Nanobody mutants against UPF0251 protein SAMN02745165_02399

The target is the bacterial UPF0251 protein SAMN02745165_02399.

Target sequence: MSPRPKKLRNCCPSRQPEDLVFKPAGTPMSKLEILSLAVDELEAISLCDGEGLTQQEAGEKMGISRGTVQRLVTNGRRKIVEAILQGKALEIHIPETDADEEPGC

Starting nanobody, numbered sequentially along the chain: QLQLVESGGGLVQAGGSLRLSCTASGSATNLGWFRQGPGKEREFVASILRVLDWTYYADSVKGRFTISRDNAKNTLYLQMNSLKSEDTAVYYCAALSILRNRMTVHHWGKGTRVTVSS

Predicted complex (target, then binder):
Amino acid sequence: MSPRPKKLRNCCPSRQPEDLVFKPAGTPMSKLEILSLAVDELEAISLCDGEGLTQQEAGEKMGISRGTVQRLVTNGRRKIVEAILQGKALEIHIPETDADEEPGC
Amino acid sequence: QLQLVESGGGLVQAGGSLRLSCTASGSATNLGWFRQGPGKEREFVASILRVLDWTYYADSVKGRFTISRDNAKNTLYLQMNSLKSEDTAVYYCAALSILRNRMTVHHWGKGTRVTVSS
């Protein structure tokens, strides 16, 4: 099995950035439940909570609707709190996509 | 609201280098470069994400091209080294949405022409 980065769909052979992992100290990954925090969830949280933007402003920056930002923030916050409170590993993966989206690709 | 303006294109000999710039007049989080060569479809070149400045490259440019950004200047760069005639194309700056592991372009620049002579 070859550990290749996943490529973005149709347009985007990937470079290999490393996944990022946060976990309890002193416990090996093999003993931890893993929560996957998606890149778009983290992006929305960073804009709303890190930079203090409204969900509307974050949506404009991300090129998505305010309602989508709300869903991403809600899901992402839940995962982060769960990982901390229940001692789980939080893993941030390279985006994986196998399809182009309109337009221009 | 969002406008993307590329610059830095031109004529360069094979083996040479060129640096493209793209200035954003509004807010964008994920940025990338695409190109369209003569008689070819527009293809992905490189992207840089808000998350950790993760970078992605097309296989054809890995090791030769470097994408970077200066957030204070709202400017995206593409350093192109070891240029080949196959790199001849109009290069487009793009603002990207990444949602559910899918990339889409939500704004395109107008493009800057790069010609690599052999």

All structures and binding outcomes here are computational estimates, and none has been measured.

Mutant 1 is W54L+M103I. Binder W54 lies against target P17, V39 and the I92 to P95 stretch, while M103 only grazes target T97 and E101. The mutant is predicted to bind better and becomes the best design so far. In a shifted pose, L54 rests on target R15 and I94, I103 meets target P95, and binder L52 and T55 gain backbone hydrogen bonds to target R15 and S14. The smaller leucine may let its loop settle closer, though either change could be responsible.

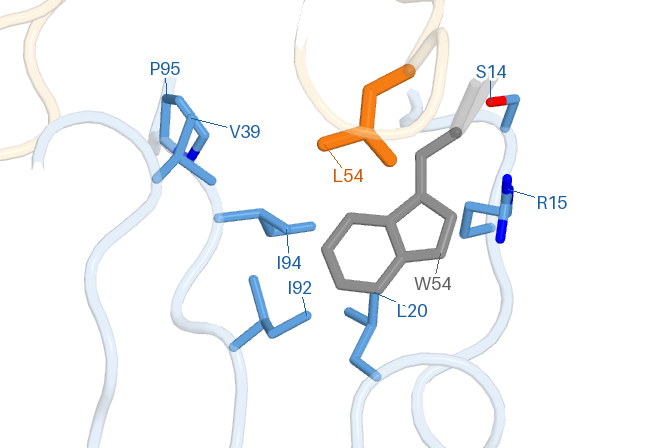
W54L near target S14, R15 and I94, with the old side chain gray, the new one orange and target residues blue. These views use one predicted model apiece and draw its polar contacts as dashes; the text counts only contacts that most of the models share.

Mutant 2, L49R+L54N, replaces two leucines, the first touching target P95 and the second target R15 and I94. It is predicted to bind far worse and is dropped. No reliable pose emerges, so the reason is a guess: polar side chains may suit the nonpolar target I94 and P95 poorly.

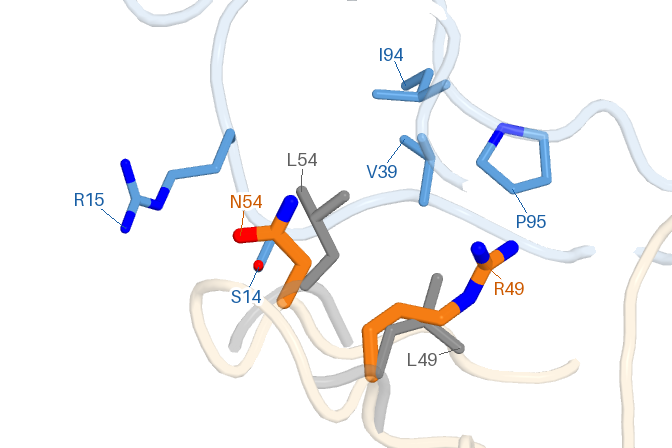
L49R+L54N laid onto the earlier design's pose, beside target R15, I94 and P95.

Mutant 3 is L52D+R102K. Binder L52 leans on target R15 and hydrogen-bonds to it through the backbone, while R102 has no steady partner. Predicted binding is far worse, and neither change stays. The binder cannot be placed with confidence. Aspartate might have paired with target R15, but this spot may need leucine's nonpolar bulk.

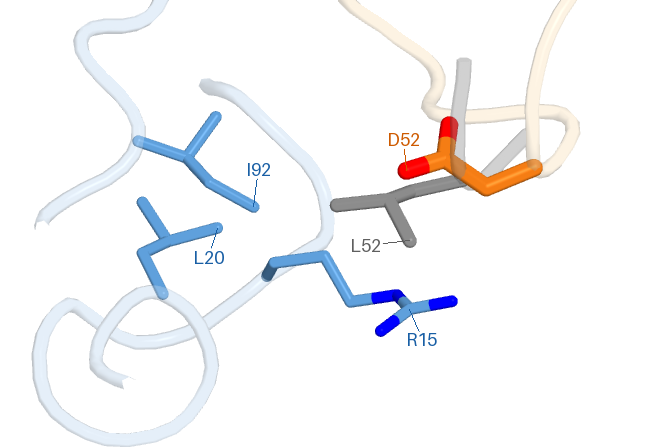
L52D overlaid on the earlier design's pose, with target R15, L20 and I92.

Mutant 4 is T29D+L49E+V105L. Binder T29 hydrogen-bonds to target E43 and the K61 backbone and touches L47. Binder L49 sits on target P95, and V105 makes no lasting contact. This set is predicted to bind far worse and is discarded. There is no trustworthy pose, but repulsion between D29 and target E43 is plausible, as is a cost for putting charge at position 49.

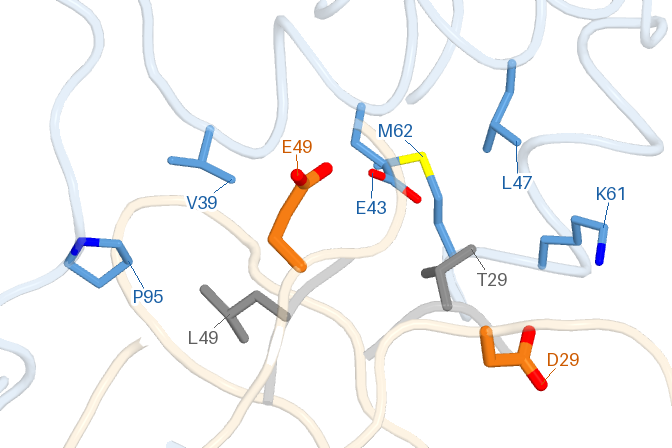
T29D+L49E with target E43, L47, K61 and P95.

In mutant 5, V51W+N101I, the outgoing valine touches target V39, L42 and E43, and the asparagine hydrogen-bonds to target H93 and I94. The pair is predicted to bind worse and is not kept. W51 reaches target L20 and I92, but I101 finds no steady partner, and the pose moves, breaking backbone bonds to target S14 and R15. Crowding by tryptophan or loss of the asparagine's bonds could explain it.

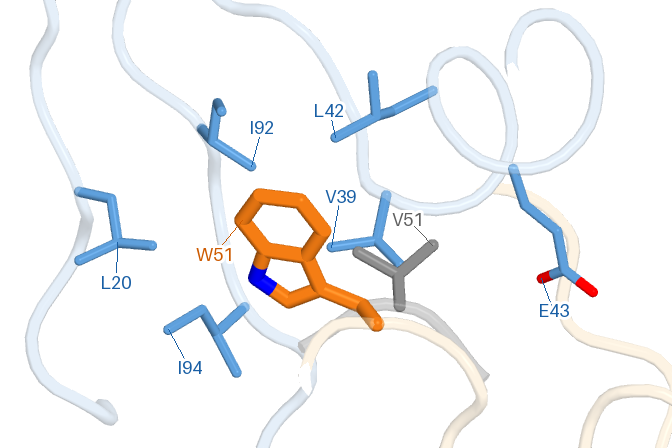
V51W among target L20, V39, L42 and I92.

Mutant 6 is S27R+L52N+N101W. Binder S27 touches target K61, L52 lies on target R15, and N101 engages target H93 to P95. The prediction is for far worse binding, so the best design so far stands. Without a dependable pose, contacts cannot explain the result, although arginine beside a lysine and a bulky ring replacing a small amide are both suspect.

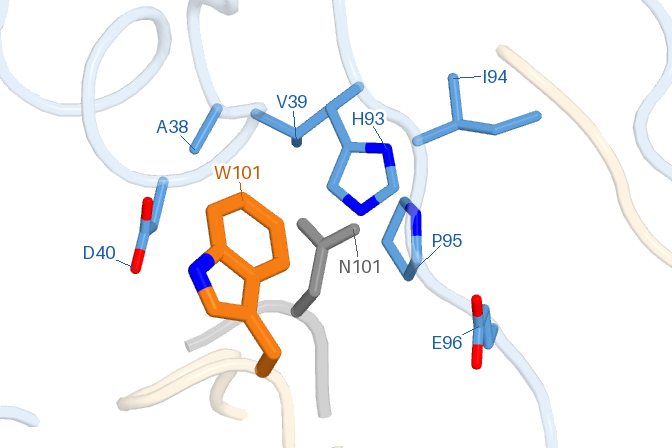
N101W placed on the earlier design's pose, near target H93, I94 and P95.

Mutant 7 is R50V+S97R+H106R. Binder R50 forms a salt bridge with target E51, hydrogen-bonds to S46 and touches L47. Binder S97 bonds to the backbone of target M62 and G63, and H106 rests on that glycine. The mutant is predicted to bind about as well and is not adopted. V50 touches target E43, R97 lies along target G63 and I64, and R106 bonds to the backbone of target E60 and K61. These gains may offset the lost bonds.

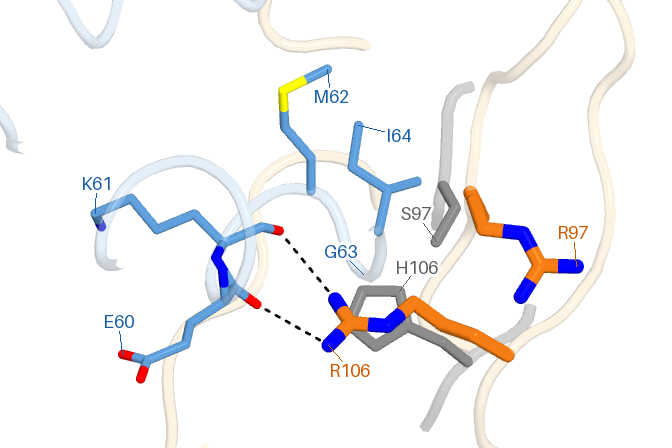
S97R+H106R beside the target stretch from E60 to I64.

Mutant 8, R50V+L54W, changes the arginine paired with target E51 and the leucine on target R15 and I94. It is predicted to bind worse and is set aside. V50 has no steady contact, and W54 returns to target V39 and I92 to P95, while the pose shifts and binder T55 loses its bonds to target S14. The ring's broader packing apparently fails to make up for the missing polar contacts.

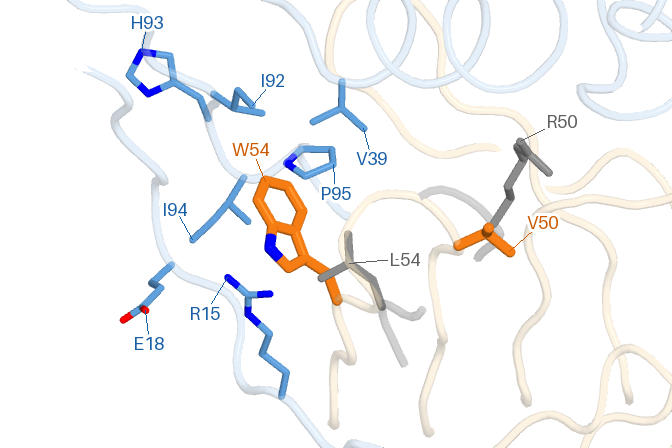
R50V+L54W with target R15, V39 and I92 to P95.

Mutant 9 is V51T+L99Y+N101G. Binder V51 sits against target V39, L42 and E43, L99 against target T68, and N101 bonds to target H93 and I94. Binding is predicted to be worse, and none is retained. T51 and Y99 keep most of the old partners, while G101 makes only a backbone bond to target E96. Losing the asparagine's contacts, or bringing a hydroxyl to a nonpolar patch, may be the cost.

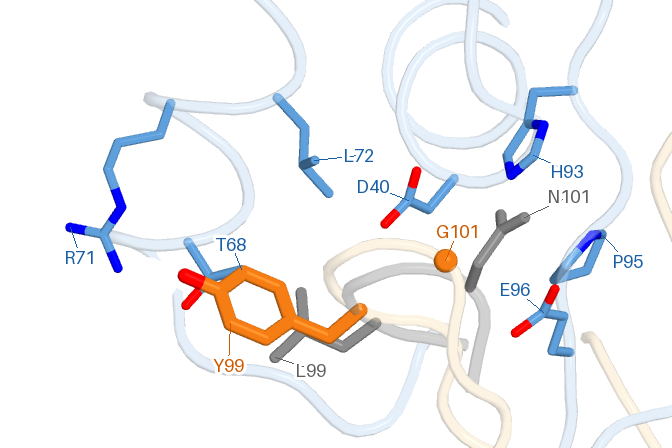
L99Y+N101G near target T68, H93, P95 and E96.

Mutant 10 is A28P+T29A+H106R. Binder A28 just brushes target K61, T29 bonds to target E43 and K61, and H106 touches target G63. Predicted to bind better, this becomes the best design so far. P28 remains marginal, and A29 gives up target E43 but keeps the backbone bond to K61, which binder S27 now also bonds. R106 again reaches the backbone of target E60 and K61. Proline may stiffen the loop helpfully, but no change is tested alone.

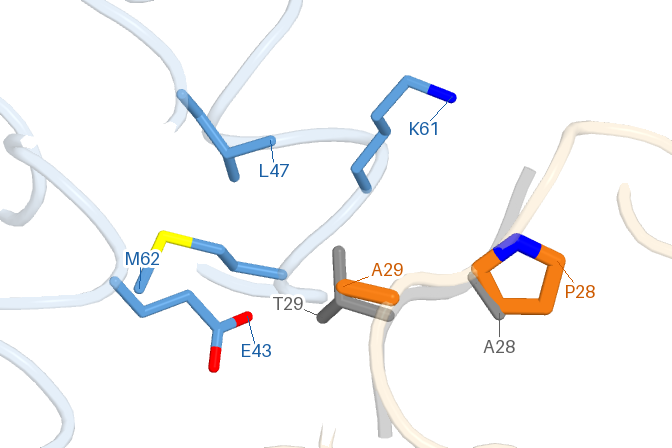
A28P+T29A beside target E43, L47, K61 and M62.

Mutant 11 is L49S+L54W+N101G. Beforehand, binder L49 touches target P95, L54 target R15 and I94, and N101 target H93 and P95. The combination is predicted to bind far worse and is dropped. S49 loses steady contact, W54 spreads over target P17, V39, I92 and I94, and G101 bonds to the target E96 backbone. The pose shifts, taking binder V51 off target L42. Thinner packing around target P95 may contribute.

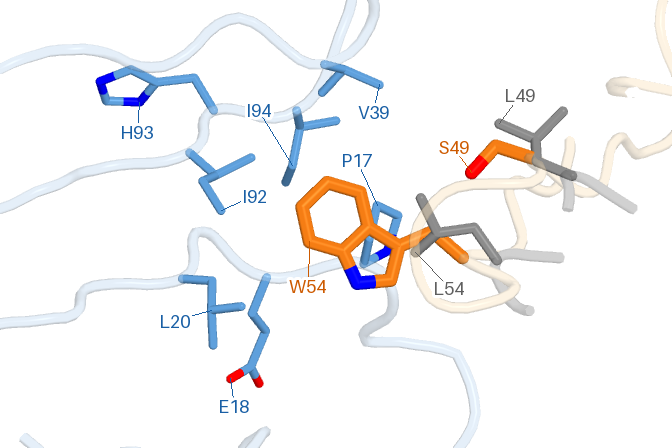
L49S+L54W with target P17, V39, I92 and I94.

Mutant 12 is D53N+L99Y+R102Y. Binder D53 skims target S14, L99 touches target T68, and R102 now has a salt bridge with target E101. It is predicted to bind worse, so the changes are left behind. In the altered pose, N53 has no steady partner and both tyrosines hardly reach the target. The lost packing and charge pair are likely contributors.

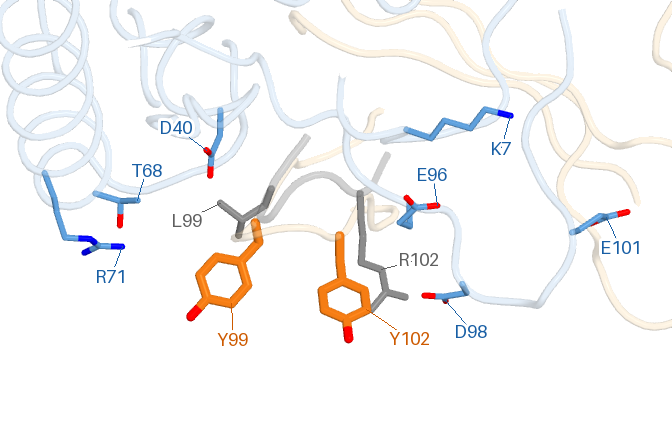
L99Y+R102Y near target D40, T68, E96 and E101.

Mutant 13 is S97R+R100D+R106Y. Binder S97 and R106 bond to the target backbone between E60 and G63. Binder R100 makes a backbone bond to target D40 but lies near the positive target R71. The mutant is predicted to bind better, and all three changes carry forward. D100 keeps its backbone bond and forms a salt bridge with target R71, despite the like charge of D40 nearby. R97 bonds to target G63 and touches I64, while Y106 covers target M62 and G63. Turning repulsion into attraction is an appealing explanation, though it is not isolated.

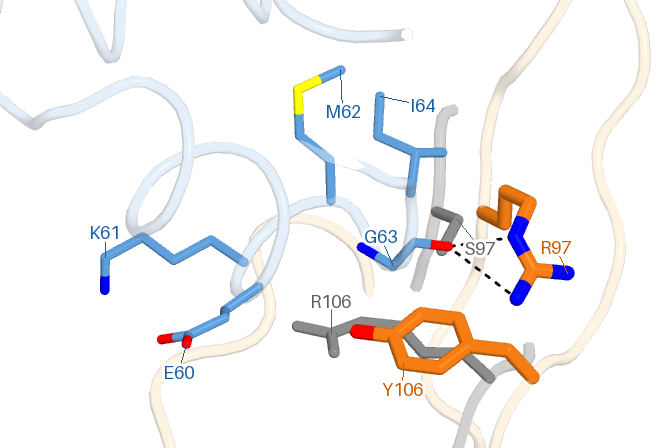
S97R+R106Y against target M62, G63 and I64.

Mutant 14 is I98N+R102L+V105S. Binder I98 rests on target V39, R102 now only grazes target P95, and V105 has no stable contact. Predicted binding worsens, and the set is discarded. N98 bonds to target E43, L102 touches target K7 and S105 stays unengaged, while binder Y106 leaves target M62. The new hydrogen bond may not repay the lost nonpolar packing.

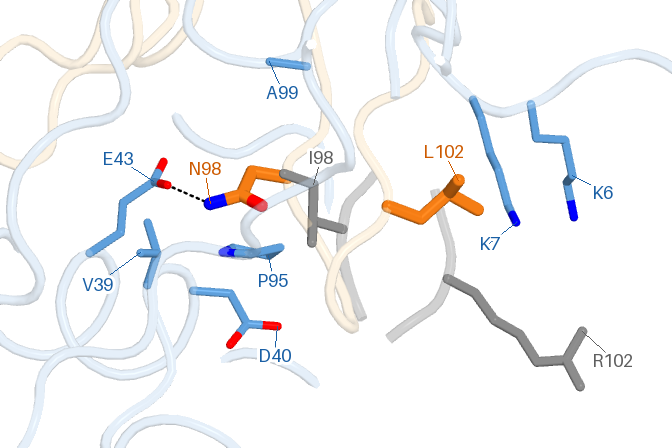
I98N+R102L with target K7, V39, E43 and P95.

In mutant 15, N30R+I98L, the old asparagine hydrogen-bonds to target E43 and the isoleucine touches target V39. The pair is predicted to bind worse and is not kept. R30 gains a salt bridge with target E43, and L98 moves to target D40. As the pose shifts, binder R50 loses target S46 and approaches the like-charged K61. The longer arginine or the differently branched leucine may displace its neighbors.

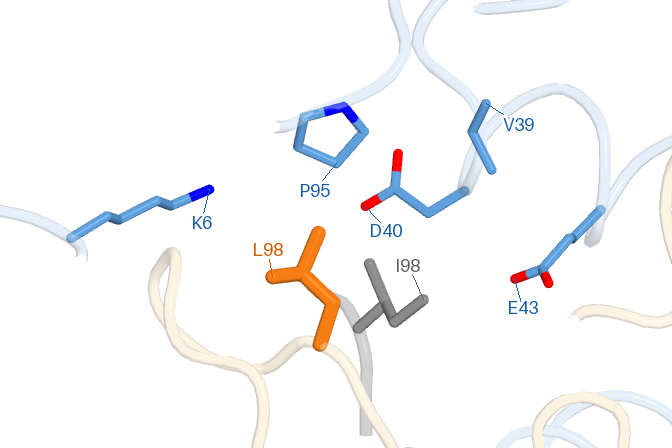
I98L near target V39, D40 and E43.

Mutant 16 is S27Q+I103Q+Y106N. Binder S27 makes a backbone bond to target K61, I103 touches target P95, and Y106 covers target M62 and G63. It is predicted to bind worse, leaving the best design so far unchanged. Q27 bonds to target K61 and Q103 adds bonds to target E96 and T97, but N106 scarcely makes contact, and the shifted pose takes binder I98 off target V39. Lost packing seems to outweigh the added hydrogen bonds.

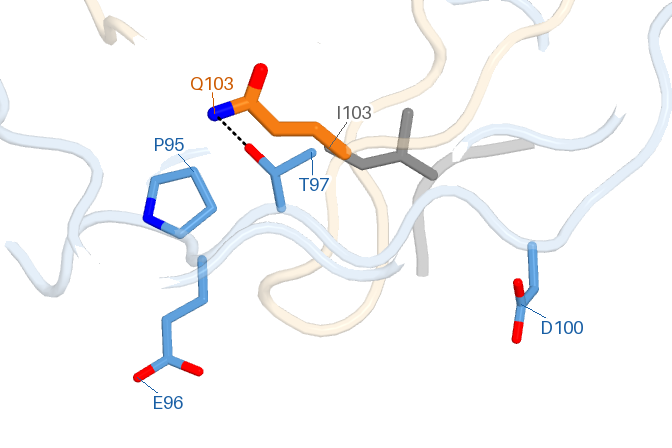
I103Q beside target P95, E96 and T97.

The best design overall is mutant 13, which carries A28P+T29A+W54L+S97R+R100D+M103I+H106Y relative to the start. It is predicted to bind far better than the starting nanobody, with a confidently modelled interface.

Final sequence: QLQLVESGGGLVQAGGSLRLSCTASGSPANLGWFRQGPGKEREFVASILRVLDLTYYADSVKGRFTISRDNAKNTLYLQMNSLKSEDTAVYYCAALRILDNRITVYHWGKGTRVTVSS

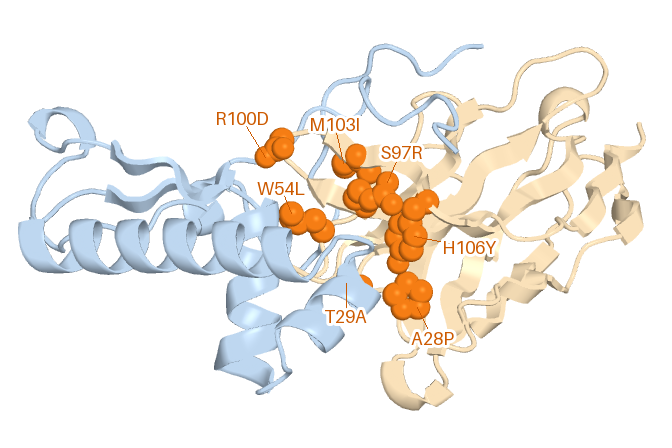
The whole final complex, with the target pale blue, the binder pale orange and side chains that differ from the start as orange spheres.

The predictions favor aliphatic side chains of moderate size across much of this interface: binder V51 and I98 on target V39, L52 on target R15, L54 on target I94, I103 on target P95, and L99 on target T68 and L72. The favored polar contacts pair binder N30 with target E43, R50 with target S46 and E51, and D100 with target R71. Along target K61 to I64, small residues at binder positions 27 and 29 supply backbone bonds, while arginine at 97 and tyrosine at 106 lie against the chain.

Because every mutant combines changes, the cautions are tentative. The predictions disfavor sets that put tryptophan at binder position 51 or 54, polar or charged residues at 49, 52 or 98, or tyrosine at 99, and sets that replace N101. They generally favor preserving existing packing over trading it for another hydrogen bond.